Client: The target is the bacterial hydrogenase maturation factor HypA.

Target sequence: MHEMSLAESVLQIIEDASRTRQFRRVRTVVLEIGALAAVEPEAMRFAFDAVVRGTLADGARLELIEIPGQGRCTACGMRVALQEQYGLCPECGSPRIEIVAGMQMRVKDLVVE

Starting minibinder: DRRIPLEVYGFDIYRGDEYLAIVFVELGATKTVIVTDSEGRRIRLRLHLDSDGDLQILEAEILEAAQ

The predicted pose of the binder on its target:
Amino acid sequence: MHEMSLAESVLQIIEDASRTRQFRRVRTVVLEIGALAAVEPEAMRFAFDAVVRGTLADGARLELIEIPGQGRCTACGMRVALQEQYGLCPECGSPRIEIVAGMQMRVKDLVVE
Amino acid sequence: DRRIPLEVYGFDIYRGDEYLAIVFVELGATKTVIVTDSEGRRIRLRLHLDSDGDLQILEAEILEAAQ
């Protein structure tokens, strides 16, 4: 479900870009996905292939780049790597970790003809 | 072949605990989108992604049926 909506949004971005950047075919879409975002890579590839069929991005390669999770302890200010949603600060033991990276998604590059 | 770099970022939008939609906004841009809640109400959002990468919801308006 989420991956279908994401794929539809990516296609809309491609179509909008085609009007302003003057291209008619997409070979590759480079998408950055945060490690903490709830996106399954295989489901995303399947959804993307289905959504783009018959469009200017039909058959395009989808490159997925994982962006590492990062947090900040609000008690002591330490920046911490996050591989899961929450944990304790390794410096001070506080459970108060603010996520500062790894939740967002970005359409980074299009390779076009 | 041409490589076209983009600065278009996706954000999950919630109202309280209810997930509404994912929206994509270009860095530095203001964009208006319509999202639908679980009760079928359409909500117009005016969004701005500032240069620091922080998404701002400038306006939110529930749209009424015109019938």
């Amino acid at each position: 479900m989420h991956e279908m909506s994401l794929a539809e949004s990516v296609l809309q971005i491609i179509e909008d870009a085609s009007r302003t950047r003057q291209f008619r075919r997409v070979r590759t879409v480079v998408l950055e996905i945060g490690a903490l975002a709830a996106v399954e890579p295989e489901a995303m590839r399947f959804a993307f292939d289905a959504v783009v069929r018959g469009t200017l991005a039909d058959g395009a390669r989808l490159e997925l780049i994982e962006i590492p999770g990062q947090g900040r302890c609000t008690a002591c200010g330490m920046r911490v790597a996050l591989q899961e949603q929450y944990g304790l600060c390794p410096e001070c033991g506080s459970p108060r970790i603010e996520i500062v990276a790894g939740m967002q998604m970005r359409v980074k590059d299009l390779v076009v003809e | 072949d041409r490589r076209i770099p983009l600065e278009v970022y996706g954000f999950d939008i919630y109202r309280g605990d209810e997930y509404l939609a994912i929206v994509f906004v270009e860095l530095g841009a203001t964009k208006t989108v319509i999202v639908t809640d679980s009760e079928g109400r359409r909500i117009r959002l005016r969004l701005h992604l500032d240069s620091d990468g922080d998404l701002q919801i400038l306006e939110a308006e529930i749209l009424e049926a015109a019938q």

Consultant: Every structure and binding outcome we discuss is computed rather than measured.

Client: The first round gives the binder histidine in place of Arg2, alanine in place of Gly10 and tyrosine in place of Phe24. What happens?

Consultant: Arg2 hydrogen-bonds to the target backbone at Arg21, Gln22 and Val112, Gly10 pairs backbones with target Met105, and Phe24 rests against target Leu6, Ser9, Ile13 and Val107. Predicted binding is greatly reduced. No reliable pose emerges to explain why, and the starting design remains the current lead.

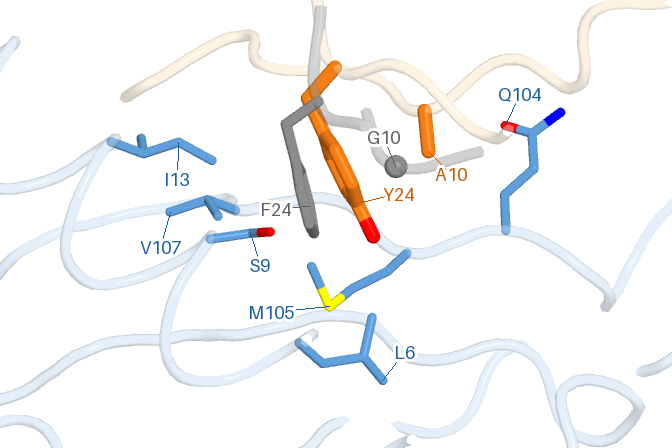
Tyrosine in place of Phe24 and alanine in place of Gly10 (old gray, new orange), near target Leu6, Ile13 and Met105 (blue). These views use one predicted model apiece and draw its polar contacts as dashes; some don't hold up in repeat predictions, and the text doesn't count them.

Client: What about tyrosine in place of Arg2 and tryptophan in place of Tyr9?

Consultant: Arg2 bonds to target Arg21, Gln22 and Val112, while Tyr9 lies against target Gln104 and Arg106. The pair reduces predicted binding and is dropped. Tryptophan keeps both neighbors, but tyrosine retains only Val112, so the lost hydrogen bonds may matter.

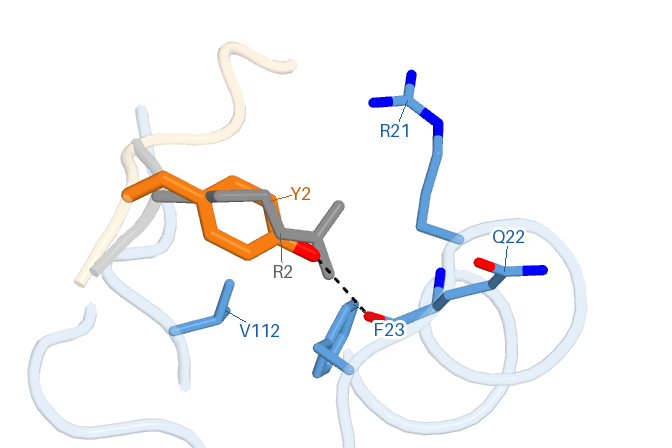
Tyrosine in place of Arg2, near target Arg21, Gln22 and Val112.

Client: And threonine in place of Val8, with alanine in place of Phe24?

Consultant: Both old residues contact target Ile13 and Val107, and Phe24 also reaches target Leu6 and Ser9. Predicted binding is sharply reduced. Threonine keeps valine's partners, but alanine reaches only Ile13, probably leaving the target helix poorly covered.

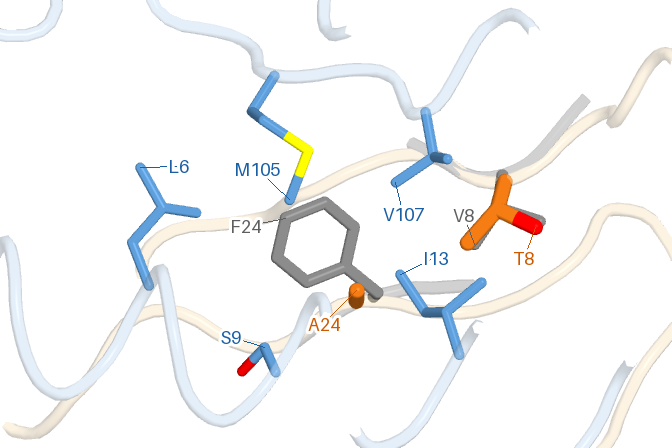
Alanine in place of Phe24 and threonine in place of Val8, near target Ile13 and Val107.

Client: Tryptophan in place of Asp1 and isoleucine in place of Phe24?

Consultant: Asp1 forms a salt bridge with target Arg27, and Phe24 spans the target helix and Val107. Here predicted binding is reduced. Tryptophan trades the bridge for packing, while isoleucine exchanges target Leu6 and Val107 for Val10 and Met105. Either trade could be responsible.

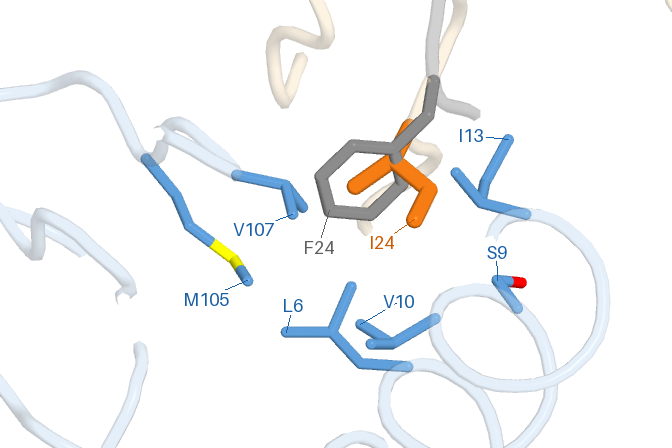
Isoleucine in place of Phe24, near target Ser9, Val10, Ile13 and Met105.

Client: How about glutamate in place of Arg2 and aspartate in place of Glu7?

Consultant: Arg2 bonds to the backbone of target Arg21 and Gln22, and Glu7 pairs with the charge of target Arg106. The result is reduced predicted binding. Aspartate preserves its salt bridge and glutamate gains one with Arg21, which may not repay arginine's lost bonds.

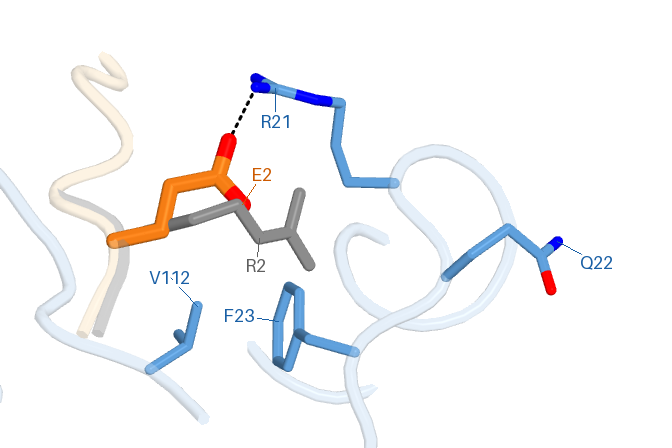
Glutamate in place of Arg2, near target Arg21 and Gln22.

Client: What comes of valine in place of Ile4 and glutamine in place of Glu7?

Consultant: Ile4 nestles among target Arg21, Phe23 and Val112, and Glu7 bridges to target Arg106. Predicted binding is essentially unchanged, so neither mutation is kept. The Phe23 contact and the bridge disappear, while binder Pro5 gains a backbone hydrogen bond to Arg21. The losses seem minor or offset.

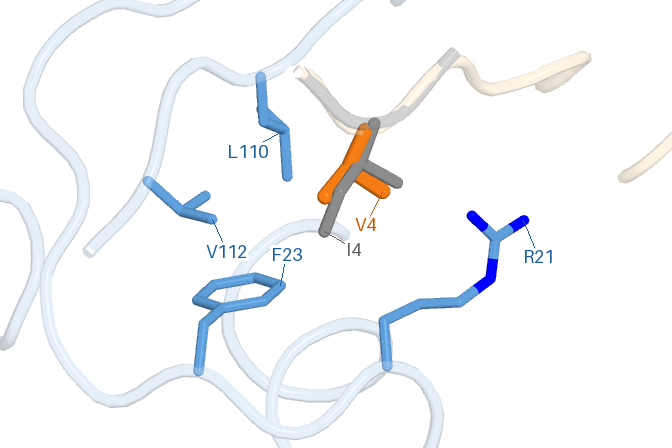
Valine in place of Ile4, near target Arg21, Phe23 and Val112.

Client: Serine in place of Asp1, with tryptophan in place of Phe24?

Consultant: Asp1 holds target Arg27, and Phe24 covers target Leu6, Ser9, Ile13 and Val107. These mutations reduce predicted binding. Tryptophan adds target Met105, Arg106 and a hydrogen bond to Ser9, but serine only grazes the target. The missing salt bridge or the larger ring may outweigh those gains.

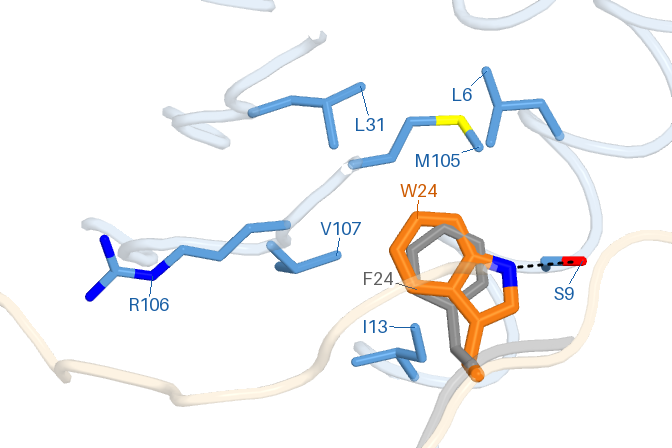
Tryptophan in place of Phe24, near target Ser9, Ile13 and Met105.

Client: Next, glutamate in place of Tyr9 and phenylalanine in place of Tyr19?

Consultant: Tyr9 leans on target Gln104 and Arg106, and Tyr19 on target His2. Predicted binding is greatly reduced. Phenylalanine keeps His2 and adds target Ser5, whereas glutamate bridges to Arg106 but leaves Gln104. An added charge pair may be a poor substitute for a broad aromatic surface.

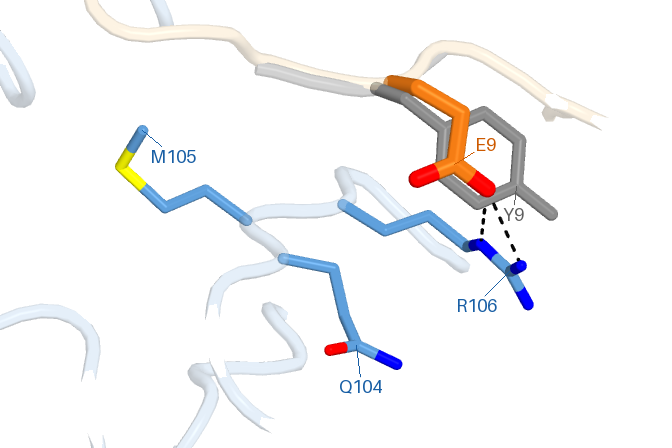
Glutamate in place of Tyr9, near target Gln104 and Arg106.

Client: What of threonine in place of Val8 and serine in place of Glu64?

Consultant: Val8 touches target Ile13 and pairs backbones with Val107, while Glu64, in a loop, has no lasting target contact. This leaves predicted binding about unchanged, and the starting design is still the current lead. Threonine, shaped like valine, keeps both contacts. That points to losing Phe24 as the trouble in the third round.

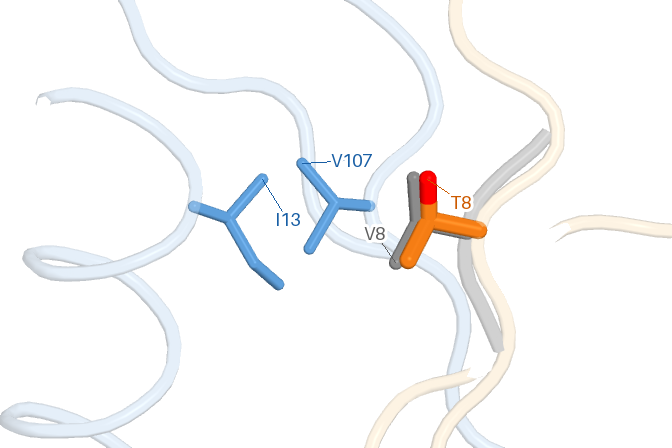
Threonine in place of Val8, near target Ile13 and Val107.

Client: And phenylalanine in place of Asp12, with valine in place of Ile22?

Consultant: Asp12 hydrogen-bonds to target His2, and Ile22, on the next strand, meets target Ser5, Leu6 and Met105. Predicted binding is improved, and both mutations enter the current lead. Phenylalanine reaches target His2, Ala37, Val39 and Met105, while valine gives up Met105. The ring plausibly suits this largely nonpolar patch better than a charge does, though the two effects aren't separated.

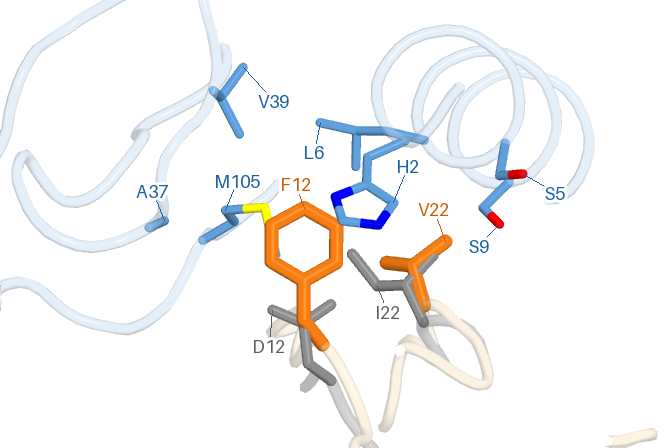
Valine in place of Ile22 and phenylalanine in place of Asp12, near target His2, Leu6, Val39 and Met105.

Client: Now valine in place of the binder's Leu6, serine in place of Phe24 and glutamate in place of Gly53?

Consultant: That loop leucine sits against target Val107 and Leu110, Phe24 covers the target helix, and Gly53 skims target Gln104. Together they reduce predicted binding severely. Valine keeps both packing partners, glutamate makes no stable contact, and serine touches only target Ile13. Lost helix coverage is a likely contributor.

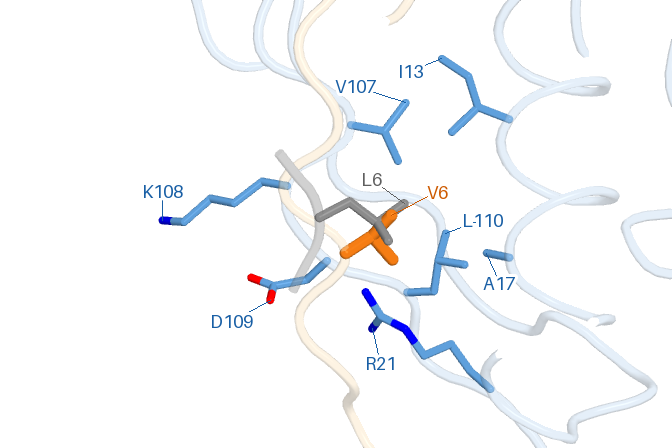
Valine in place of binder Leu6, near target Val107 and Leu110.

Client: Aspartate in place of Glu7, leucine in place of Gly10 and arginine in place of Lys31?

Consultant: Glu7 bridges to target Arg106, Gly10 offers target Met105 only backbone pairing, and Lys31 has no steady target partner. This round improves predicted binding, and all three carry forward. Aspartate keeps the bridge and arginine stays unengaged. Leucine retains the pairing and packs against target Leu6, Ser9, Ile13, Met105 and Arg106. Filling this space between helix and strand could explain the gain, though leucine isn't tested alone.

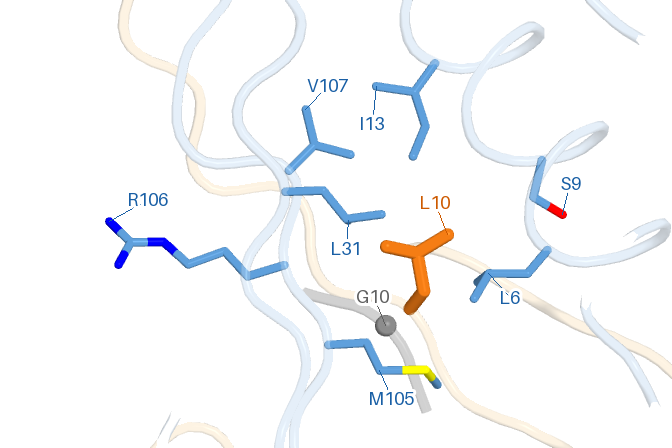
Leucine in place of Gly10, near target Leu6, Ser9, Ile13 and Met105.

Client: What about glutamate in place of Asp7, aspartate in place of Phe12 and methionine in place of Phe24?

Consultant: Asp7 pairs with target Arg106, Phe12 covers target His2, Val39 and Met105, and Phe24 now lies along target Ser9, Gln12 and Ile13. Predicted binding is heavily reduced. The bridge survives, but Asp12 hardly reaches the target and methionine loses Ser9. Removing both rings probably costs too much packing.

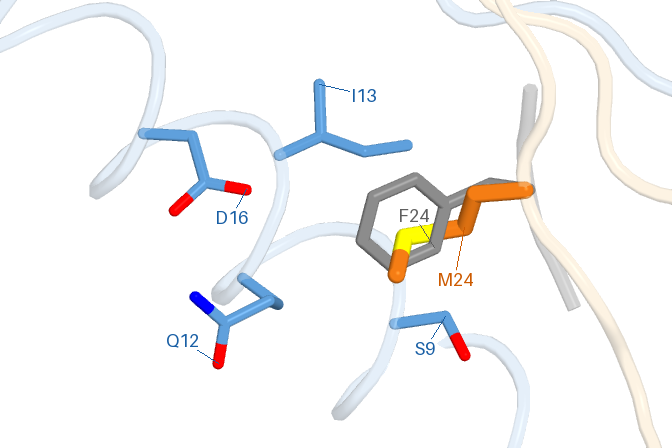
Methionine in place of Phe24, near target Ser9, Gln12 and Ile13.

Client: Phenylalanine in place of Tyr19 and alanine in place of Leu49?

Consultant: Tyr19 touches target His2, and Leu49 makes no sustained target contact. Predicted binding is improved, so both join the current lead. Phenylalanine adds target Ser5, perhaps sitting closer without the hydroxyl, while alanine remains out of contact but might act indirectly. This suggests that replacing Tyr9 caused the eighth round's loss.

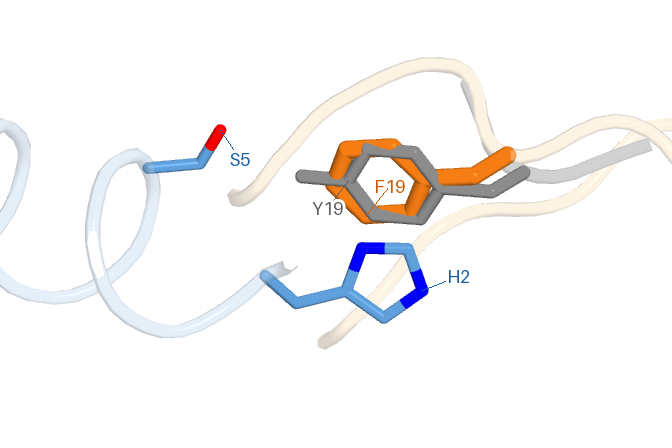
Phenylalanine in place of Tyr19, near target His2 and Ser5.

Client: How do aspartate in place of Pro5, phenylalanine in place of Leu10 and asparagine in place of Phe19 fare?

Consultant: Pro5 brushes target Arg21, Lys108 and Asp109, Leu10 sits between the target's helix and strand, and Phe19 meets target His2 and Ser5. Predicted binding is greatly reduced. Phe10 still packs, but asparagine loses both partners, and aspartate, despite a backbone bond to Arg21, brings negative charge near Asp109. Repulsion and lost packing may both contribute.

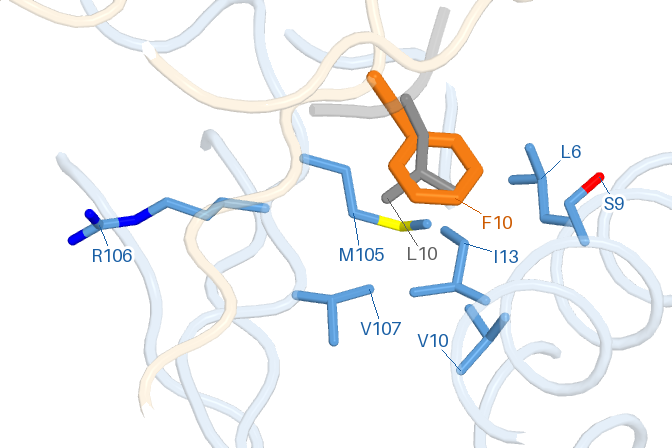
Phenylalanine in place of Leu10, near target Leu6, Ile13, Met105 and Val107.

Client: Tyrosine in place of Asp1, glutamine in place of Leu10 and leucine in place of Tyr14?

Consultant: Asp1 bridges to target Arg27, Leu10 reaches the target helix, and Tyr14 hydrogen-bonds to target His2. There is a large reduction in predicted binding. Tyr1 swaps the bridge for a hydrogen bond, glutamine keeps target Met105 but leaves the helix, and Leu14 loses His2. A polar amide probably suits position 10 poorly, although any of the three could matter.

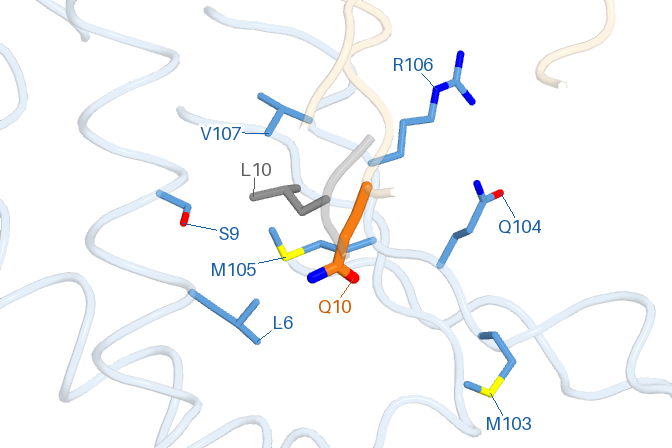
Glutamine in place of Leu10, near target Leu6, Gln104 and Met105.

Client: And threonine in place of Pro5, with alanine in place of Val22?

Consultant: Pro5 makes only glancing contact, while Val22 presses on target Ser5, Leu6 and Ser9. Predicted binding is strongly reduced. Threonine hydrogen-bonds to target Asp109, but alanine scarcely reaches the helix. It may be too short, and losing proline's rigidity may loosen the neighboring backbone.

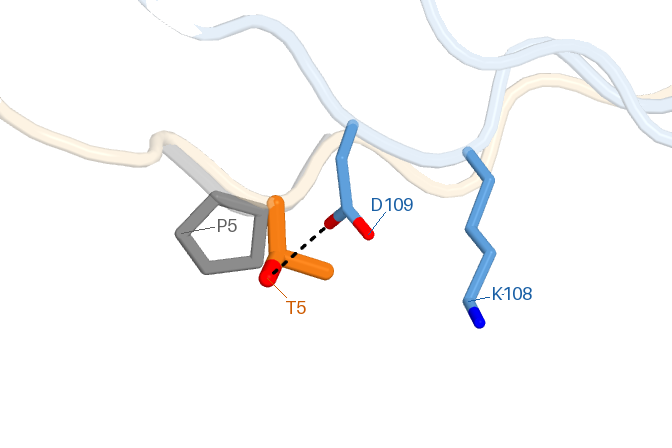
Threonine in place of Pro5, near target Lys108 and Asp109.

Client: Which design comes out best?

Consultant: The one from the fourteenth round, whose predicted binding is greatly improved over the start, with a confidently modelled interface. It carries Asp7, Leu10, Phe12, Phe19, Val22, Arg31 and Ala49.

Final sequence: DRRIPLDVYLFFIYRGDEFLAVVFVELGATRTVIVTDSEGRRIRLRLHADSDGDLQILEAEILEAAQ

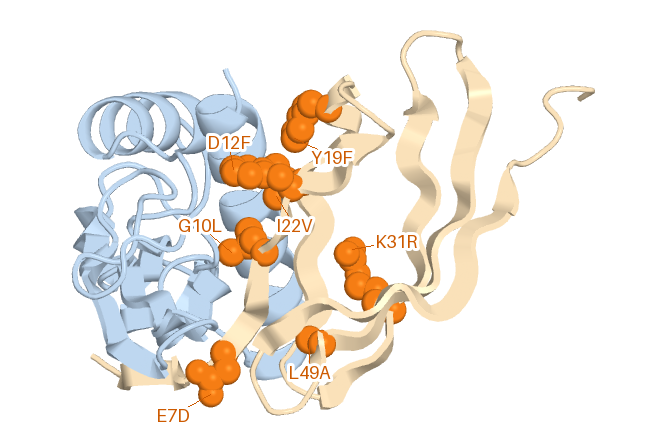
The final complex, with the target pale blue, the binder pale orange and side chains that differ from the start as orange spheres.

Client: So what does HypA want from a binder?

Consultant: The predictions favor backbone pairing along the target strand from Met105 to Val112, with nonpolar side chains covering the adjacent helix. On the binder, that means leucine at 10 between helix and strand, phenylalanines at 12, 19 and 24, and valine or isoleucine at 22. They also favor keeping binder Asp1 and Arg3 opposite target Arg27 and Asp109, Arg2 bonding to the target backbone, and Tyr9 across target Gln104 and Arg106. Binder positions 4, 7 and 8 appear to tolerate conservative changes.

They disfavor replacing Phe24, putting small or polar residues at the main packing positions, and placing negative charge beside target Asp109. Because the mutations come in groups, these preferences for individual positions remain inferences.